Antibody Fv design against a MORN repeat protein from Actinomycetes

Target sequence: MDDPEADATGPDGLMYYRGELFTGEMVELYDDGTLFTLTTYVDGMEDGPSQGFYADGTPQSDGRAARNRAIGEWREWYPDGTVKQIDVYDDTGRLRARRKWDAAGTLIQDVTQ

Starting design, numbered sequentially along each chain: VH: EVQLVESGGGLIQPGGSLRLSCVVSGFTFHPSLMSWIRQAPGKGLEWVSVITSRGRTEYADSVKGRFTISRDSSQNTLYLQMNSLRAEDTAVYYCARWYLSDYAWGQGTLVTVSS VL: DIQMTQSPSPLSASVGDRVTITCQASQDISNKLNWYQQKPGKAPKLLIHDADILQAGVPSRFSGSGSGTDFTFTISSLQPEDIATYYCQQYNTWDYTFGGGTKVEIK

Structure prediction before any mutation:
């Protein structure tokens, strides 16, 4: 996936590549060309690993999707690598739990649904 | 999961300009379809503009040539530059993000165009 | 441009009633239709996408059906918290047209 003009989201929110539903990995870059996100698609839907990065290459976010639904644990980190947020989704994409920390590591939200 | 906060609304005279901002935070910022939708007081919803993850923009006919949508992905901010404002542009302006079958909305910012 | 005609508007019903709202597109939009709920003073909330797929966390009393040009949104047993305005929206084309809305009230 190296031509940003060759792939496009349709009005329906599905991802297309050369007029067909996309299967593969999609890369988004910061303005300076460093990796921002890496996302996995099957038949135009997000399905598989999803990762985000800070401009220096350290992890910013990590999770998985199934057929455009978030599943399992989704994590986000501060630039120094300390945890910022953990969301837990069930296999139907429903948020079941959320924990958030501030930059000092203090738990500031802890909810279960 | 995503929180969206709009700002930049206010009172402006016809012919004036405003720039709205929408800051996206929370969960993670990923390439997504983002929109502006407006609602005149006491009226229904009207789509205004969209920007795709790869930067394609589309506009409602009523705002084409006057409004410009843009995004600063490094700061997770969506913008709407509104020029040549008219009274009929008076509305609450919402930003929205479509990601993982969720269409999250902000709380809106009021734009009033009155002479 | 695709026009979306929504009816009835308004609608008054009792707690426990079955409520039906219809939306008609001026052109075939396949199943590319959303239903939103908007409570007074709040942003809209997506309830149903692809005409009949419930969003996570949406109560099962809400349902949608239809394809092509004729779509139906149903609340099987109206609850007091369902007082809101409901909108359909097509997303088959880049103009993303909304219906005019149906305000649902408890009588």
């Amino acid at each position: 996936m190296d031509d940003p003009e060759a792939d496009a989201t349709g009005p329906d929110g599905l991802m297309y590549y050369r007029g067909e539903l996309f299967t593969g990995e999609m890369v988004e870059l910061y303005d300076d060309g460093t990796l921002f996100t890496l996302t996995t698609y099957v038949d135009g839907m997000e399905d598989g690993p999803s990762q985000g990065f800070y401009a220096d290459g350290t992890p910013q976010s990590d999770g998985r999707a199934a057929r455009n639904r978030a599943i399992g644990e989704w994590r986000e980190w501060y630039p120094d690598g300390t945890v910022k947020q953990i969301d837990v989704y069930d296999d139907t994409g429903r948020l079941r739990a959320r924990r958030k920390w501030d930059a000092a590591g203090t738990l500031i939200q802890d909810v279960t649904q | 999961e995503v929180q969206l906060v709009e700002s930049g609304g206010g009172l402006i005279q016809p012919g004036g300009s405003l720039r709205l901002s929408c800051v996206v935070s929370g969960f993670t910022f990923h390439p997504s379809l983002m929109s502006w939708i407006r609602q005149a007081p006491g009226k229904g919803l009207e789509w205004v503009s969209v920007i795709t993850s790869r930067g394609r923009t589309e506009y409602a006919d009523s705002v084409k040539g006057r409004f410009t949508i843009s995004r600063d992905s490094s700061q997770n901010t969506l913008y709407l530059q509104m020029n040549s404002l008219r009274a009929e542009d008076t509305a609450v302006y919402y930003c929205a993000r479509w990601y993982l079958s969720d269409y999250a909305w902000g709380q809106g910012t009021l734009v009033t165009v009155s002479s | 441009d695709i026009q979306m005609t929504q009816s009835p508007s308004p609608l008054s019903a009792s707690v426990g009633d079955r409520v039906t709202i219809t939306c008609q597109a001026s052109q075939d939009i396949s199943n590319k239709l959303n239903w939103y709920q908007q409570k007074p003073g709040k942003a809209p909330k997506l309830l149903i996408h692809d005409a009949d797929i419930l969003q996570a966390g949406v109560p099962s009393r809400f349902s949608g059906s239809g394809s092509g040009t004729d779509f139906t949104f149903t609340i099987s047993s109206l609850q007091p918290e369902d007082i809101a305005t409901y909108y359909c929206q097509q997303y088959n084309t880049w103009d993303y047209t909304f219906g005019g809305g149906t305000k649902v009230e408890i009588k």

All structures and binding outcomes here were computed, not measured.

Trial 1. Proline in place of heavy-chain Thr28, in CDR-H1, was examined first. It enhanced predicted binding and entered the working design. Threonine had only grazed the target's Ser61 and Glu76, and proline made no consistent contact, so the benefit may have come from its ring restraining the loop backbone.

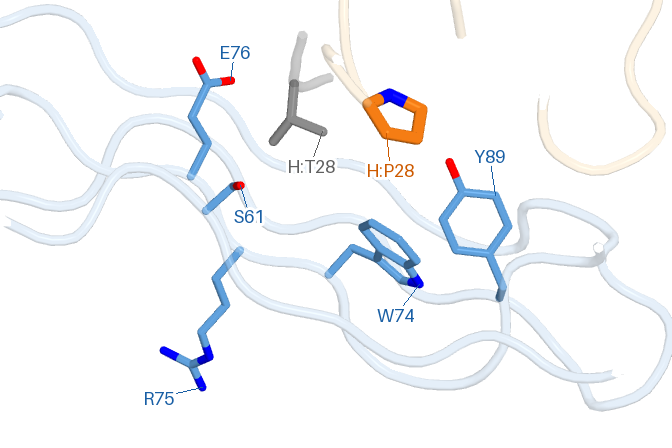
Proline (orange) in place of heavy-chain Thr28 (gray), with target Ser61, Trp74 and Glu76 in blue. Only one of the repeated predictions is pictured each time, with dashes for its possible hydrogen bonds; some don't hold up in repeat predictions, and the text doesn't count them.

Trial 2. For this binder, valine in place of light-chain Ala56, in CDR-L2, helped predicted binding and was kept. Alanine had scarcely reached the target's Arg94, whereas valine rested against it. Arginine has a substantial aliphatic stem, and the extra methyl groups plausibly made use of that surface.

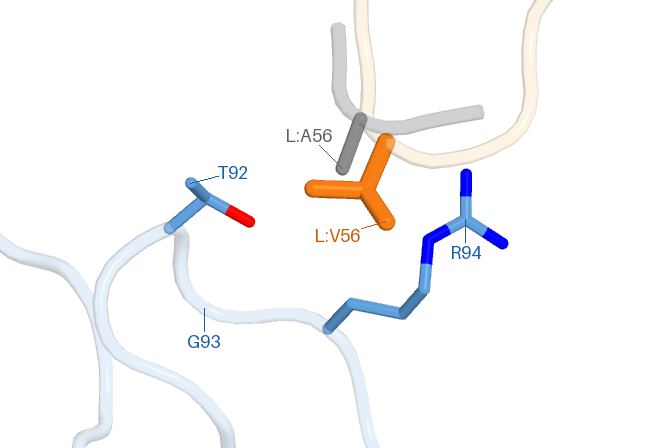
Valine in place of light-chain Ala56, with target Thr92, Gly93 and Arg94.

Trial 3. Lysine in place of heavy-chain Arg54, in CDR-H2, was predicted to be equivalent to the working design, so arginine stayed. Both formed a salt bridge with target Glu28 and a hydrogen bond to the Val27 backbone, although lysine lay against the target's Asp7 instead of Met26. Either long, positive side chain apparently suited this acidic patch.

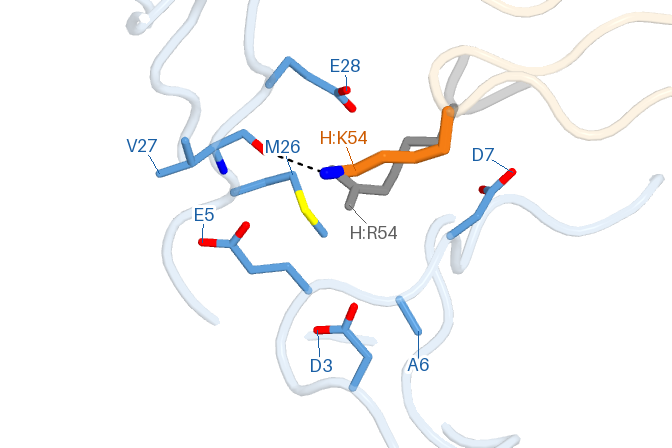
Lysine in place of heavy-chain Arg54, with target Asp7, Met26, Val27 and Glu28.

Trial 4. With lysine in place of heavy-chain Arg56, also in CDR-H2, the modelled binder was likely looser than the working design, and the swap was dropped. Arginine had no persistent partner, and lysine merely brushed target Thr9. With the charge conserved, these contacts did not explain the loss.

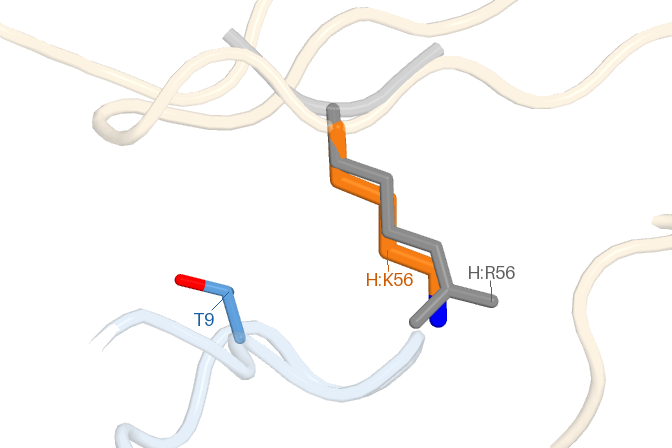
Lysine in place of heavy-chain Arg56, with target Thr9.

Trial 5. Next came phenylalanine in place of heavy-chain Tyr99, in CDR-H3. It diminished predicted binding and was not kept. Tyrosine had lain against target Glu46 and hydrogen-bonded to it; phenylalanine, lacking the hydroxyl, contacted target Trp74 instead. CDR-H1 gained backbone hydrogen bonds to the target's Gln85 and Ser61, but these apparently could not make up for leaving the carboxylate.

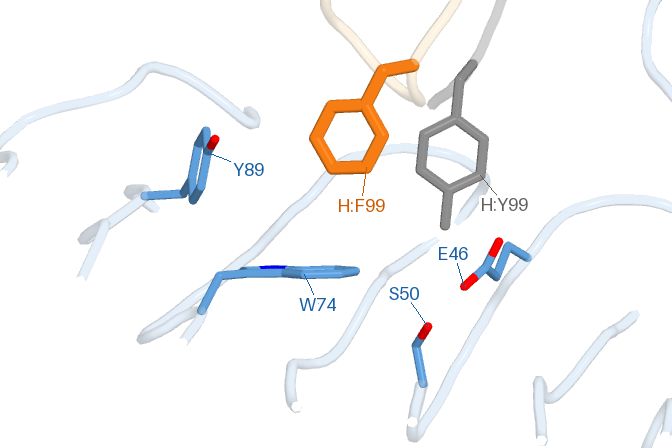
Phenylalanine in place of heavy-chain Tyr99, with target Glu46 and Trp74.

Trial 6. Tyrosine in place of light-chain Trp94, in CDR-L3, greatly hindered predicted binding and was discarded. Like tryptophan, it covered target Gly10 and Pro11, and it added a hydrogen bond to the Thr9 backbone. However, light-chain Lys32 lost its salt bridge to target Asp12, suggesting that the smaller ring held this stretch of target less well.

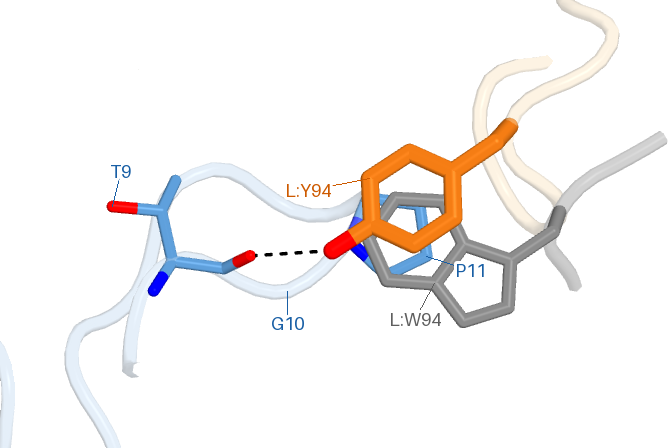
Tyrosine in place of light-chain Trp94, with target Thr9, Gly10 and Pro11.

Trial 7. Compared with the working design, glutamine in place of light-chain Trp94 was predicted to be much worse, and tryptophan remained. Glutamine let go of target Gly10 and Pro11, and light-chain Tyr96 lost its hydrogen bond to the Pro11 backbone, although heavy-chain Arg56 gained a salt bridge to target Asp7. Together with the tyrosine result, this suggested that the glycine-proline surface needed the broad face of an indole.

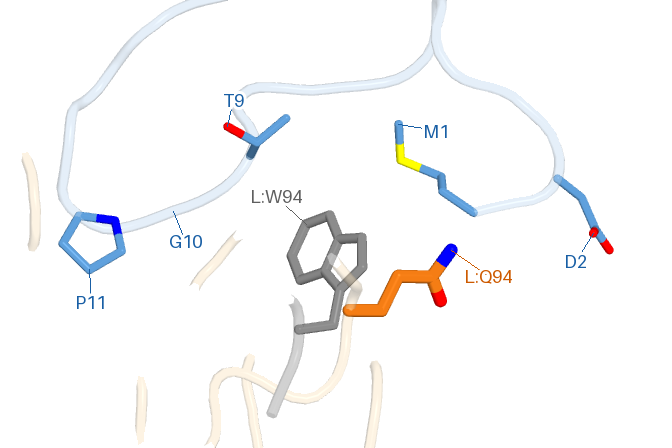
Glutamine in place of light-chain Trp94, with target Thr9, Gly10 and Pro11.

Trial 8. Tryptophan in place of heavy-chain Arg56 gave a binder predicted to be far looser than the working design, and was set aside. Neither residue held the target consistently, but nearby heavy-chain Arg54 lost its bonds to target Val27 and Glu28, and heavy-chain Leu100 left target Trp74. Since lysine had also fallen short, arginine may have had an indirect role that neither charge nor bulk alone supplied.

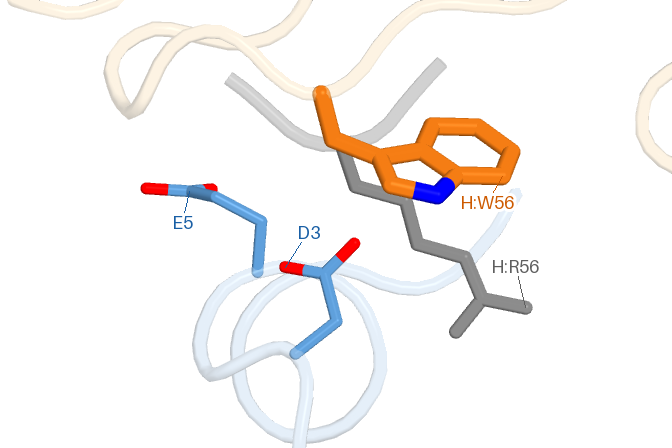
Tryptophan in place of heavy-chain Arg56, with target Asp3 and Glu5.

Trial 9. The next swap was histidine in place of heavy-chain Leu33, in CDR-H1. Predicted binding fell sharply, and leucine stayed. It had lightly touched target Thr9, Gly10 and Gly13, while histidine sat more firmly against Thr9. A rigid, polar ring may have fitted poorly here, but the contacts alone did not account for so large a loss.

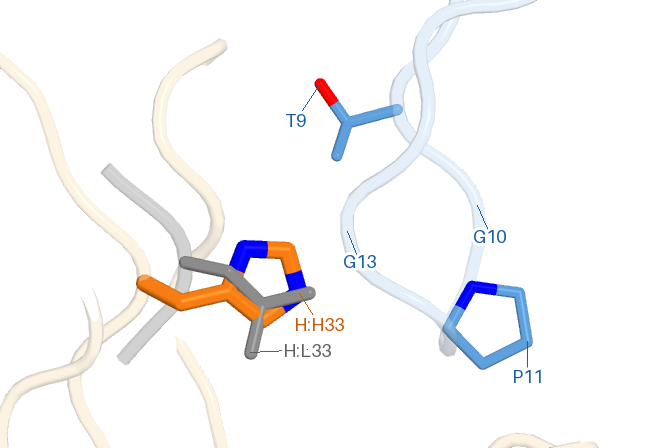
Histidine in place of heavy-chain Leu33, with target Thr9, Gly10 and Gly13.

Trial 10. Leucine in place of heavy-chain Phe29, in CDR-H1, helped predicted binding and joined the working design. Phenylalanine had leaned on target Phe36, whereas leucine had no lasting target contact. Giving up an aromatic contact did not itself explain the gain; perhaps the smaller side chain let the rest of the loop settle better.

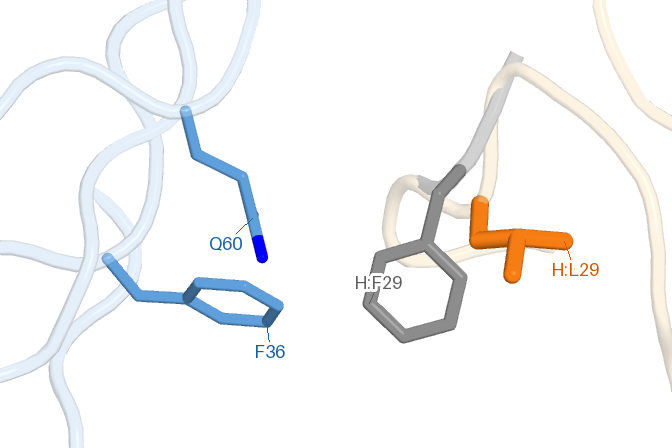
Leucine in place of heavy-chain Phe29, with target Phe36 and Gln60.

Trial 11. Against the working design, valine in place of light-chain Ile53, in CDR-L2, came out about equal in predicted binding and was not adopted. Both branched side chains only skimmed target Arg69, so isoleucine's extra carbon probably contributed little.

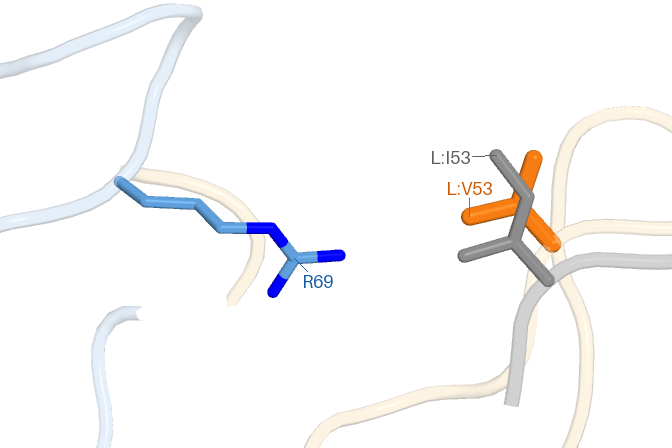
Valine in place of light-chain Ile53, with target Arg69.

Trial 12. With asparagine in place of heavy-chain Thr52, in CDR-H2, the binder was expected to be much looser than the working design, and threonine was retained. Asparagine traded close packing against target Thr9 for a hydrogen bond to its backbone. Meanwhile heavy-chain His30 lost its hydrogen bonds to target Ser50 and Ser61, and heavy-chain Arg54 left target Met15. Threonine's compact shape may have helped position both loops.

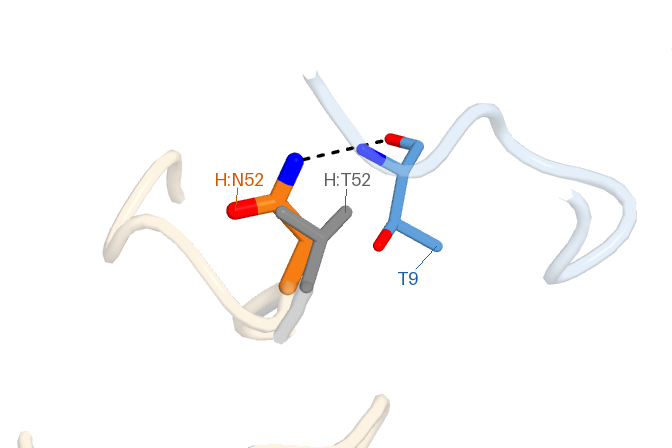
Asparagine in place of heavy-chain Thr52, with target Thr9.

Trial 13. Phenylalanine in place of light-chain Tyr91, in CDR-L3, was then examined. Predicted binding was essentially unaffected, and tyrosine stayed. Both rings lay against target Asp12, so the hydroxyl seemed dispensable here, unlike that of heavy-chain Tyr99, which had a hydrogen-bond partner.

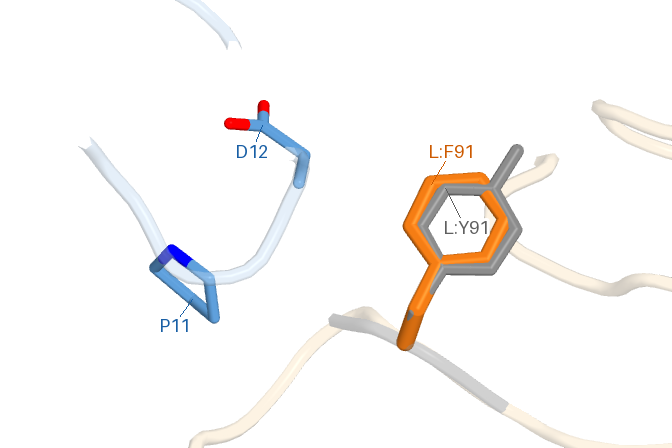
Phenylalanine in place of light-chain Tyr91, with target Pro11 and Asp12.

Trial 14. For this binder, tryptophan in place of heavy-chain Leu100, in CDR-H3, severely hindered predicted binding and was not carried forward. Leucine had nestled among target Glu46, Asn68, Ala70 and Trp74. With tryptophan the binder shifted, the indole met target Leu14 and Met45 instead, and CDR-H1 lost contacts with target Glu28 and Ser61. The original niche was probably too small for it.

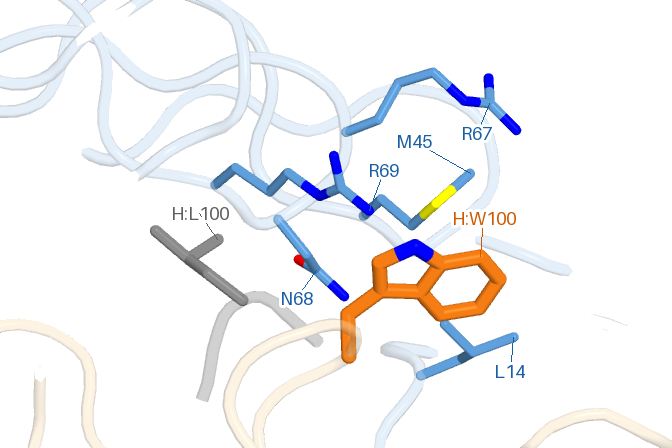
Tryptophan in place of heavy-chain Leu100, with the old binder superposed on the new pose and target Leu14, Met45 and Asn68 shown.

Trial 15. Threonine in place of heavy-chain Pro28, restoring the starting residue, was predicted to be far worse than the working design, so proline stayed. By now proline rested on target Trp74, while threonine only grazed target Gly93. Heavy-chain Phe27 also came away from target Arg75 and Gln85, consistent with proline organizing its neighbours as well as offering a ring to the indole.

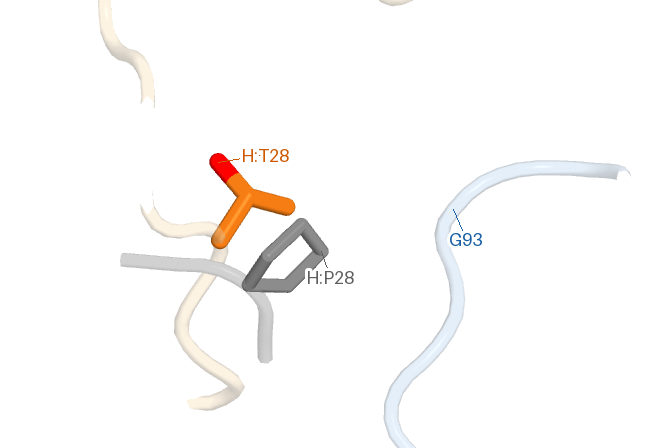
Threonine in place of heavy-chain Pro28, with the old binder superposed on the new pose and target Gly93 shown.

Trial 16. Serine in place of heavy-chain Pro31, in CDR-H1, left the modelled binder likely far looser than the working design, and was dropped. Proline had fitted against target Glu28 and Phe36; serine made only glancing contact with Glu28, Tyr41 and Glu46. Heavy-chain His30 picked up target Phe36, but heavy-chain Phe27 and Pro28 lost contacts. Both nonpolar surface and loop stiffness were probably sacrificed.

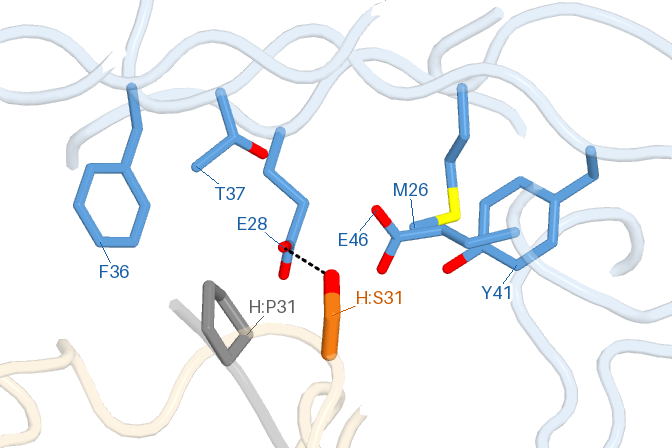
Serine in place of heavy-chain Pro31, with target Glu28, Phe36, Tyr41 and Glu46.

Trial 17. Here the swap was glycine in place of heavy-chain Pro28. Predicted binding was greatly diminished, and proline remained. The contact with target Trp74 disappeared, and heavy-chain Phe27 left target Ser61 and Arg75, although the heavy-chain framework residue Gln75 reached target Phe36. As with threonine, a freer backbone seemed to hold CDR-H1 less well.

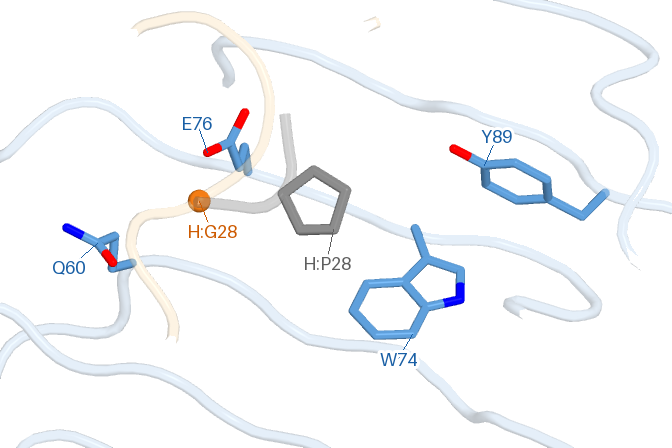
Glycine in place of heavy-chain Pro28, with target Gln60, Trp74 and Glu76.

The best design came from trial 10 and carried heavy-chain Pro28 and Leu29 and light-chain Val56. It was predicted to bind far better than the starting design, with a confidently modelled interface.

Final design: VH: EVQLVESGGGLIQPGGSLRLSCVVSGFPLHPSLMSWIRQAPGKGLEWVSVITSRGRTEYADSVKGRFTISRDSSQNTLYLQMNSLRAEDTAVYYCARWYLSDYAWGQGTLVTVSS VL: DIQMTQSPSPLSASVGDRVTITCQASQDISNKLNWYQQKPGKAPKLLIHDADILQVGVPSRFSGSGSGTDFTFTISSLQPEDIATYYCQQYNTWDYTFGGGTKVEIK

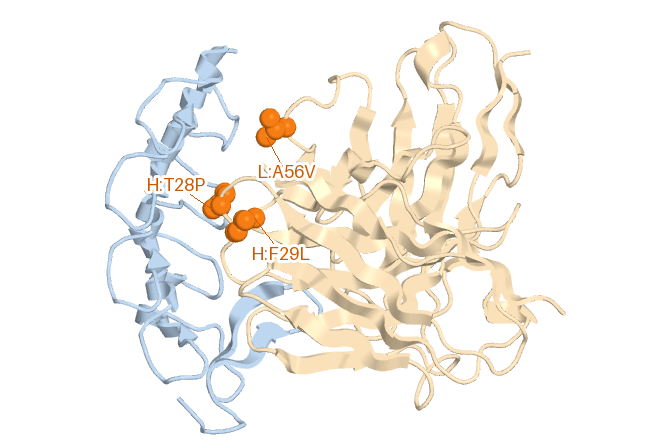
The whole final complex, with the target pale blue, the binder pale orange and side chains that differ from the start as orange spheres.

Against this target, the predictions favored a stiff CDR-H1, with heavy-chain prolines at 28 and 31 meeting target Trp74 and Phe36, and leucine rather than phenylalanine at 29. Heavy-chain Phe27 and His30 added packing and hydrogen bonds, though neither was varied. Elsewhere in the heavy chain, the models favored compact threonine at 52 against target Thr9, arginine or lysine at 54 for target Glu28, a tyrosine hydroxyl at 99 for target Glu46, and leucine's moderate size at 100. Heavy-chain Leu33 and Arg56 were best left alone despite their sparse contacts.

In the light chain, the predictions favored tryptophan at 94 over target Gly10 and Pro11, tyrosine or phenylalanine at 91 and an intact Lys32 salt bridge at target Asp12, and valine at 56 against target Arg94. They disfavored loosening CDR-H1, crowding heavy-chain position 100, and trading well-fitted side chains at heavy-chain 52 or light-chain 94 for a new hydrogen bond.